A phenylalanine on a β-strand, flanked by a largely hydrophobic helix and a loop bearing an aspartate, marked the binding site on a bacterial muconolactone isomerase domain-containing protein. Variants of a 79-residue helical minibinder were compared at this site. All structures and effects on binding were computed, not measured.

Target sequence: MKVMAIGTLDAPMTPEQRQEIMPKEVPHTLRLYLEGKIEQFWFRADTGPIFLMNAESVEEAKAIVDDMPLVTGGLMKYQLWPVGPLAPLGLLIQGR

Starting binder: SMTREEKILRLAGQILAIVEENPDMSPASFLYNLNYLRALANILPEVEPIVERAEEIAREKVGVPEEDIEFYRRRFRKQ

Here is the predicted structure of the unmutated complex.
């Protein structure tokens, strides 16, 4: 299934926090991307990333983002929404 | 489906486009994007020209110190 994960920094990182955490965060994120667990990602300027995730469930997607260095470091929180294509309106009206 | 190299090059190109098209981006956000390009270049040397272009933009941008560019370059090269 597809899950949209929206990460928001609680506050701007200090230079010390960036230097400590980002060398771990970046390779971790890229590993998830190359493994296909993150299908696509965007970055919101000064706010945080948006991931389109592939997962078996929302609980699996939550476990994946909860293990990320920015989350374990207490600096970022994710909101998760399961997503899918818009169902054709004709199929819904037909009740099939 | 895309190969591993195609995924890396596509992502690197997307990151470069973001930094080129958002000149108002803060120095911290710019370095965030440069860190991803550096990590990608460590995996695939063909990304290095994209990193060089992003570094040129960084040096023209007010508030991105050369020492911050160099710090992340050294940090990711040791991985």
């Amino acid at each position: 299934m597809k899950v949209m994960a929206i990460g928001t920094l609680d506050a701007p990182m200090t230079p010390e926090q960036r230097q400590e955490i980002m060398p771990k965060e970046v390779p971790h994120t890229l590993r998830l991307y190359l493994e296909g667990k993150i299908e696509q990602f965007w970055f919101r300027a000064d706010t945080g990333p948006i991931f389109l995730m592939n997962a078996e469930s929302v609980e699996e997607a939550k476990a994946i983002v909860d293990d990320m260095p920015l989350v374990t470091g207490g600096l970022m929180k994710y909101q998760l929404w399961p997503v899918g294509p818009l169902a054709p309106l004709g199929l819904l009206i037909q009740g099939r | 489906s895309m190969t591993r190299e195609e995924k890396i090059l596509r992502l690197a190109g997307q990151i470069l486009a973001i930094v080129e098209e958002n000149p108002d981006m803060s120095p911290a956000s710019f370095l965030y994007n440069l860190n991803y390009l550096r990590a990608l270049a460590n995996i695939l040397p063909e990304v290095e020209p994209i990193v060089e272009r992003a570094e040129e933009i960084a040096r023209e941008k007010v508030g991105v110190p050369e020492e911050d560019i160099e710090f992340y370059r050294r940090r990711f090269r040791k991985q």

Each design was made from the best binder so far, the parent, and compared with it. Edits were carried forward only where stated.

## Design 1: R4F

Binder R4, in helix 1, lay against target L34. With phenylalanine there, the design was predicted to bind worse and could not be placed reliably. An aromatic ring may be ill-suited to this probably exposed position.

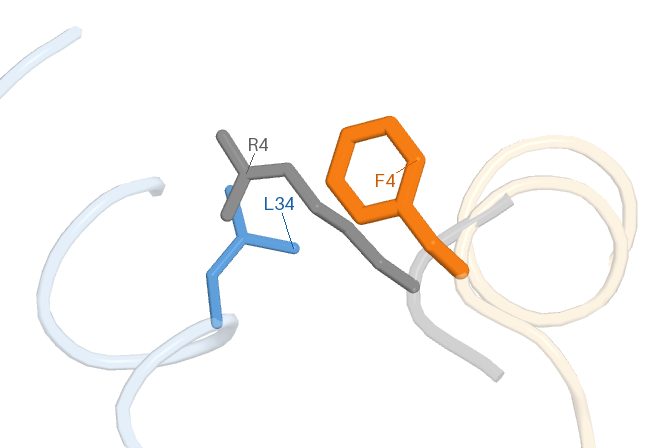
R4F beside target L34, with the old side chain gray, the new one orange and target residues blue. Throughout, dashed lines are the polar contacts of just the one model drawn; a bond that most other predictions lack is treated as absent in the text.

## Design 2: Y36Q/F71Y/F76Y

Binder Y36 touched target V26, T29, L30 and F41 and hydrogen-bonded to T29; F71 met target Q19, and F76 covered target P23, V26 and P27. The combined edits were computed to be unfavorable, and the binding geometry was uncertain. Losing the well-packed Y36 ring was a plausible cause, though not isolated here.

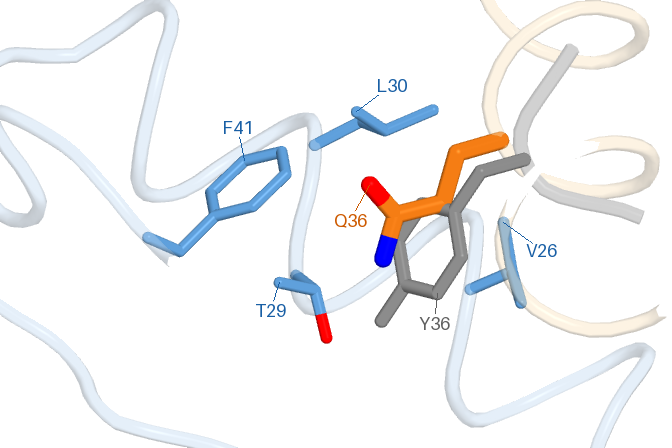
Y36Q with target V26, T29, L30 and F41.

## Design 3: F76L

Leucine replaced the helix 4 phenylalanine that rested on target P23, V26 and P27. Predicted binding was about the same, and the parent was kept. No dependable pose showed whether leucine made equivalent contacts.

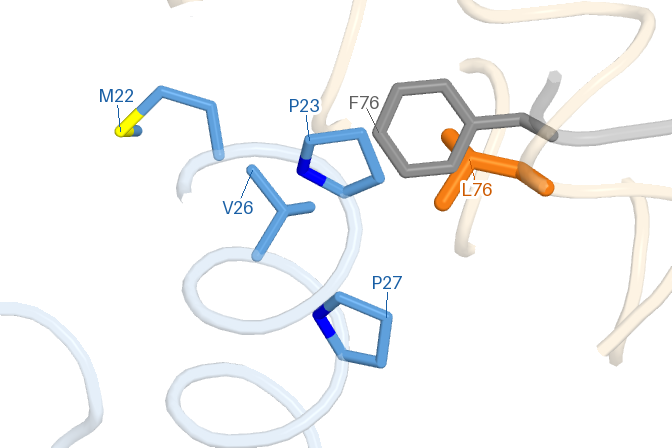
F76L with target M22, P23, V26 and P27.

## Design 4: Y32D

In helix 2, aspartate replaced a tyrosine lying against target M22 and F43. The modelled interface improved, and this design became the parent. D32 formed a salt bridge with target R18, which probably outweighed the lost aromatic packing. Binder K7 also gained a backbone hydrogen bond to target Y33, while F76 lost contact with target P27.

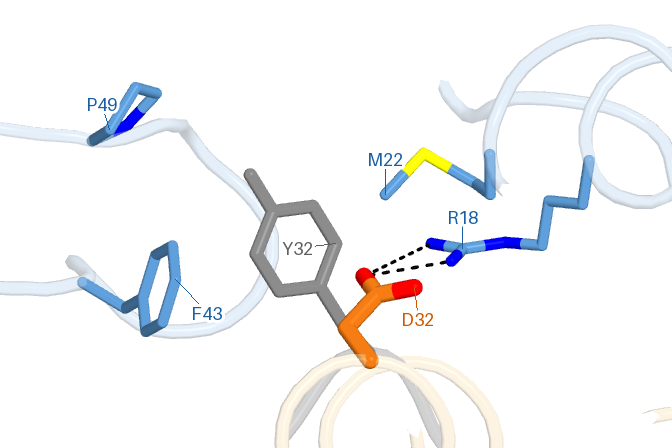
Y32D with target R18, M22, F43 and P49.

## Design 5: R4W

The arginine next to target L34 was changed to tryptophan. This design came out behind in the prediction. W4 made no lasting contact with the target, so its bulk apparently offered nothing in exchange for the arginine's packing.

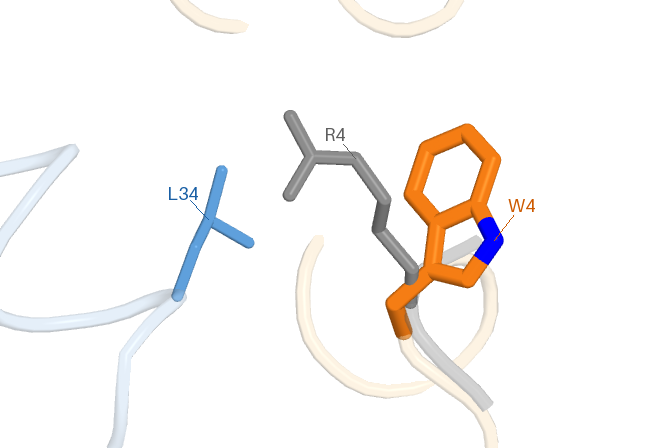
R4W beside target L34.

## Design 6: R10F

Binder R10, which only grazed target Y33, became phenylalanine. The edit was predicted to be harmless but was not kept. F10 found no steady partner, and hydrogen bonds from K7 to target Y33 and from S29 to the target D46 backbone disappeared, apparently at little cost.

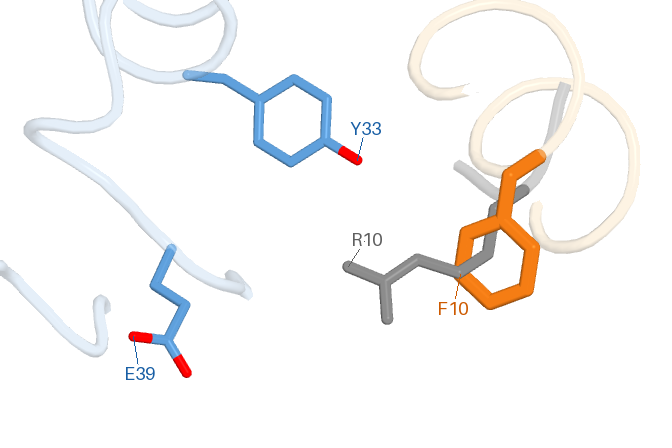
R10F with target Y33 and E39.

## Design 7: F76L

F76L was repeated in the parent carrying D32, where F76 contacted target P23 and V26. This time it was predicted to be harmful. Leucine merely brushed target P23, suggesting that it lacked the ring's reach.

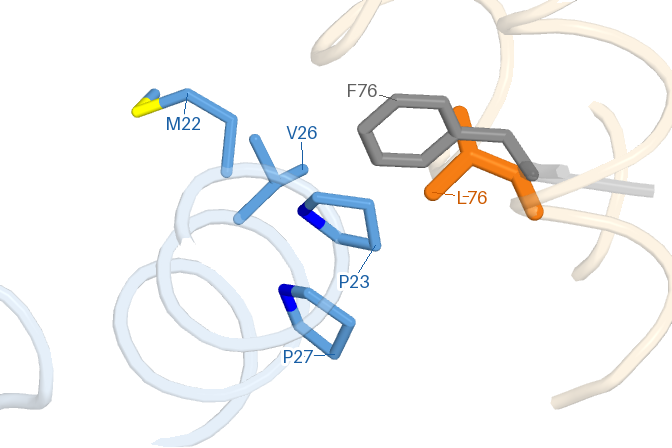
F76L with target M22, P23, V26 and P27.

## Design 8: R4W/K7V/S26N

Binder R4 touched target L34, K7 lay along and hydrogen-bonded to target Y33, and S26 hydrogen-bonded to target D46. With all three replaced, the design was predicted to bind far worse and had no reliable pose. R4W had been unfavorable alone; the larger drop suggested an added cost from K7V, S26N or both.

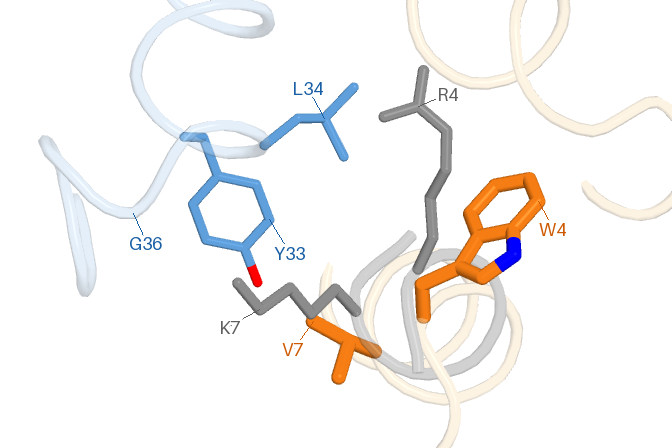
K7V and R4W with target Y33, L34 and G36.

## Design 9: Y36I

Isoleucine replaced the tyrosine nestled among target V26, T29, L30, F41 and F43. The modelled interface deteriorated sharply, leaving the binder's placement uncertain. A short, branched side chain could not hydrogen-bond to target T29 and probably underfilled the pocket.

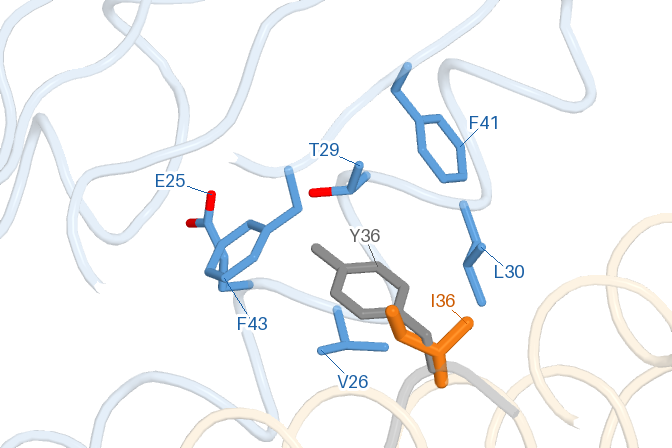
Y36I with target E25, V26, T29, L30, F41 and F43.

## Design 10: R4E

This edit reversed the charge of the residue beside target L34. It was computed to be favorable and was carried forward. E4 kept that contact, although hydrogen bonds from K7 to target Y33 and from S29 to target D46 were lost. The contacts did not explain the gain; glutamate may have suited the start of helix 1.

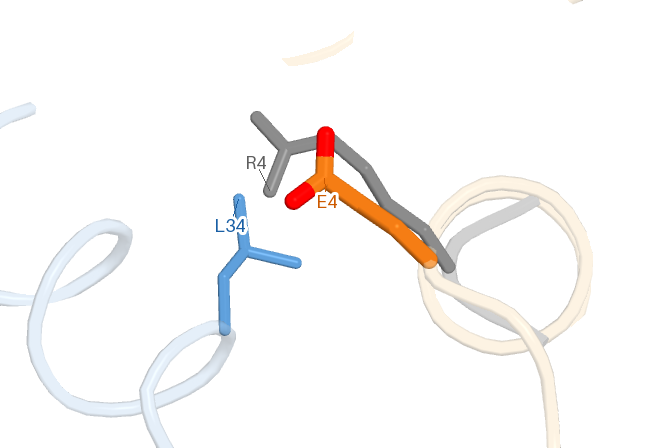
R4E beside target L34.

## Design 11: L11V/N33L/I43W

Binder L11 sat against target Y33 and F41, N33 had no steady partner, and I43 skimmed target L34. The edited design came out far behind in the prediction, with no trustworthy pose. Valine may have left a gap or tryptophan crowded the edge, but the three effects could not be separated.

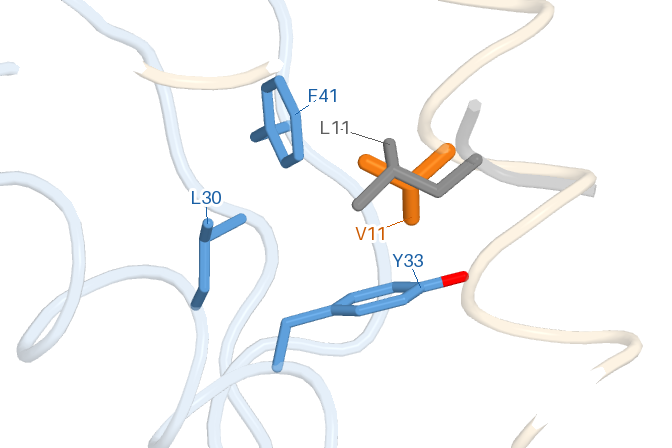
L11V with target L30, Y33 and F41.

## Design 12: I18F

Phenylalanine replaced a helix 1 isoleucine that made no persistent target contact. The design was predicted to bind better and became the parent. F18 reached target F43, probably adding useful aromatic packing. Binder N33 also met target F43, and hydrogen bonds returned from K7 to target Y33 and from S29 to the target D46 backbone, while F76 lost a contact with target M22.

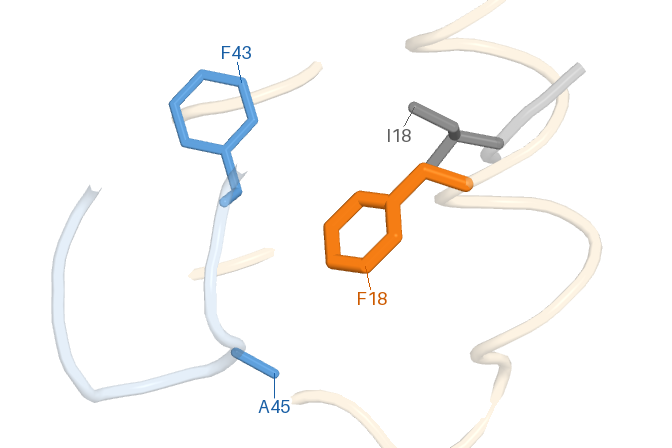
I18F with target F43 and A45.

## Design 13: E4W/S26Y/A28E

Binder E4 touched target L34, S26 hydrogen-bonded to target D46, and A28 abutted target R18. Together, the edits were computed to be strongly unfavorable. W4 lost contact, and S29 lost its bond to the target D46 backbone. Y26 and E28 still met target D46 and R18, respectively, each with a backbone hydrogen bond. Tryptophan probably contributed again, and a bulky residue at 26 may have disturbed the binder's loop, but neither was isolated.

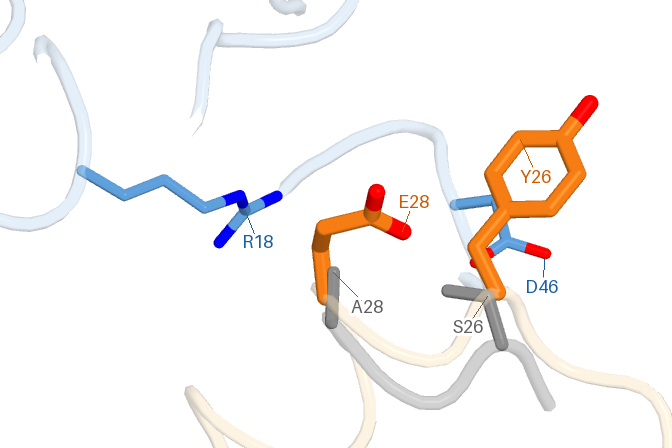
S26Y and A28E with target R18 and D46.

## Design 14: Y36A

Alanine removed the ring that contacted target V26, T29, L30, F41 and F43, along with its hydroxyl. The edit was predicted to be very harmful. A36 scarcely reached target V26 and L30, both F18 and N33 lost target F43, and K7 lost a bond to the target Y33 backbone. The tyrosine thus seemed to support contacts beyond its own pocket.

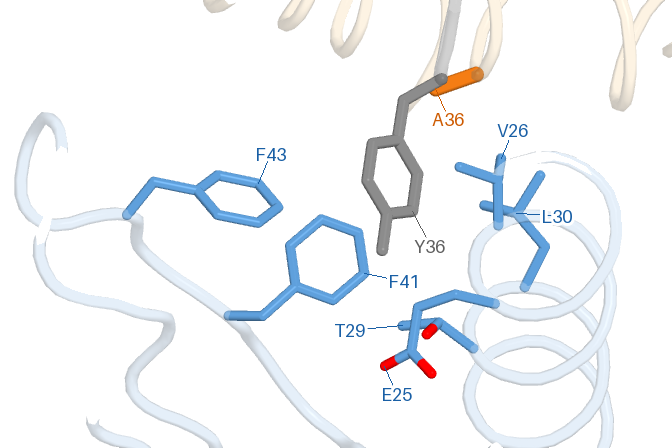
Y36A with target E25, V26, T29, L30, F41 and F43.

## Design 15: I43L/F71W/R75A

Binder I43 lightly touched target L34, while F71 rested on target Q19 and R75 hydrogen-bonded to that residue's backbone. The design came out ahead in the prediction, and all three edits were kept. L43 still grazed target L34, W71 lay on target Q19, and A75 brushed target P23; K7 lost a bond to the target Y33 backbone. The broader tryptophan ring may have helped, but no single edit could be credited.

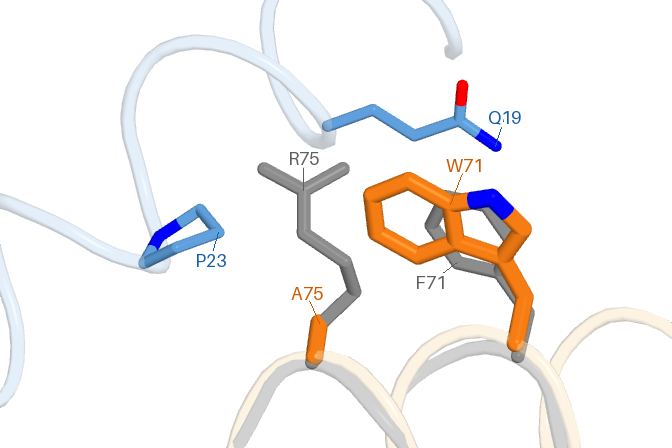
F71W and R75A with target Q19 and P23.

## Design 16: N35S

Serine replaced a helix 2 asparagine in marginal contact with target V26. The edit was predicted to be helpful and was retained. S35 remained marginal, but K7 regained its bond to the target Y33 backbone, R10 met target Q40, and F18 reached target R44. The benefit was probably indirect, perhaps through a small shift in how the binder sat.

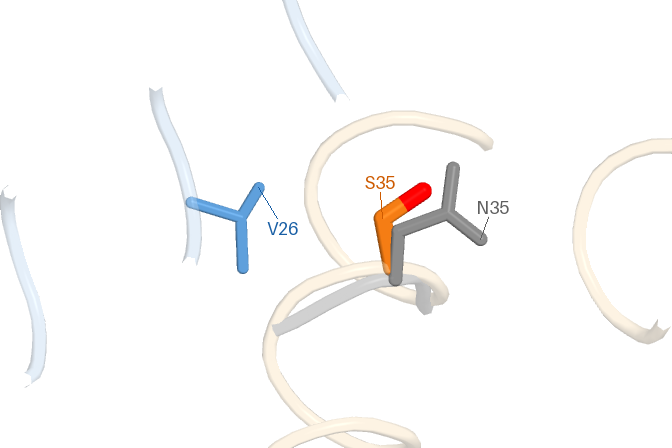
N35S beside target V26.

## The final design and the target's preferences

Design 16 was the best overall. It carried R4E/I18F/Y32D/N35S/I43L/F71W/R75A and was predicted to bind far better than the start, with a confidently modelled interface.

Final binder: SMTEEEKILRLAGQILAFVEENPDMSPASFLDNLSYLRALANLLPEVEPIVERAEEIAREKVGVPEEDIEWYRRAFRKQ

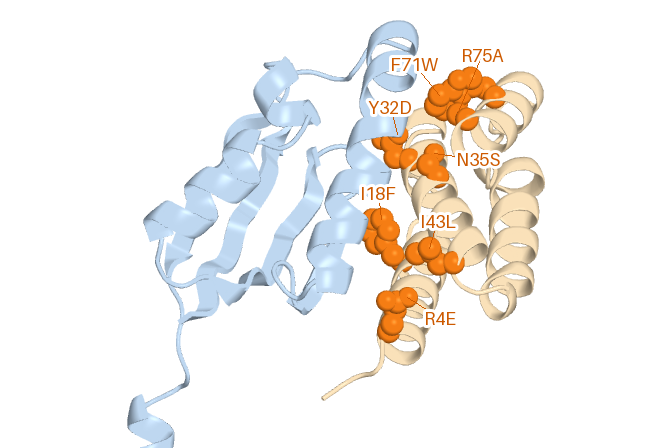
The final complex, with the target pale blue, the binder pale orange and side chains that differ from the start as orange spheres.

The predictions favored a tyrosine at binder position 36, filling the pocket between the target's helix and strand and hydrogen-bonding to target T29. Around it, they favored phenylalanine at 18 against target F43, aspartate at 32 opposite target R18, and phenylalanine at 76 over target P23 and V26. Glutamate was preferred at position 4. The best model also placed L11 against target Y33 and F41, K7 along target Y33, serines 26 and 29 beside target D46, and W71 on target Q19 and P23, although none of these was tested alone.

The predictions disfavored smaller, nonaromatic residues at 36, aromatic residues at 4 and, once D32 was present, leucine at 76. Combinations that shortened L11 or enlarged S26 also fared poorly.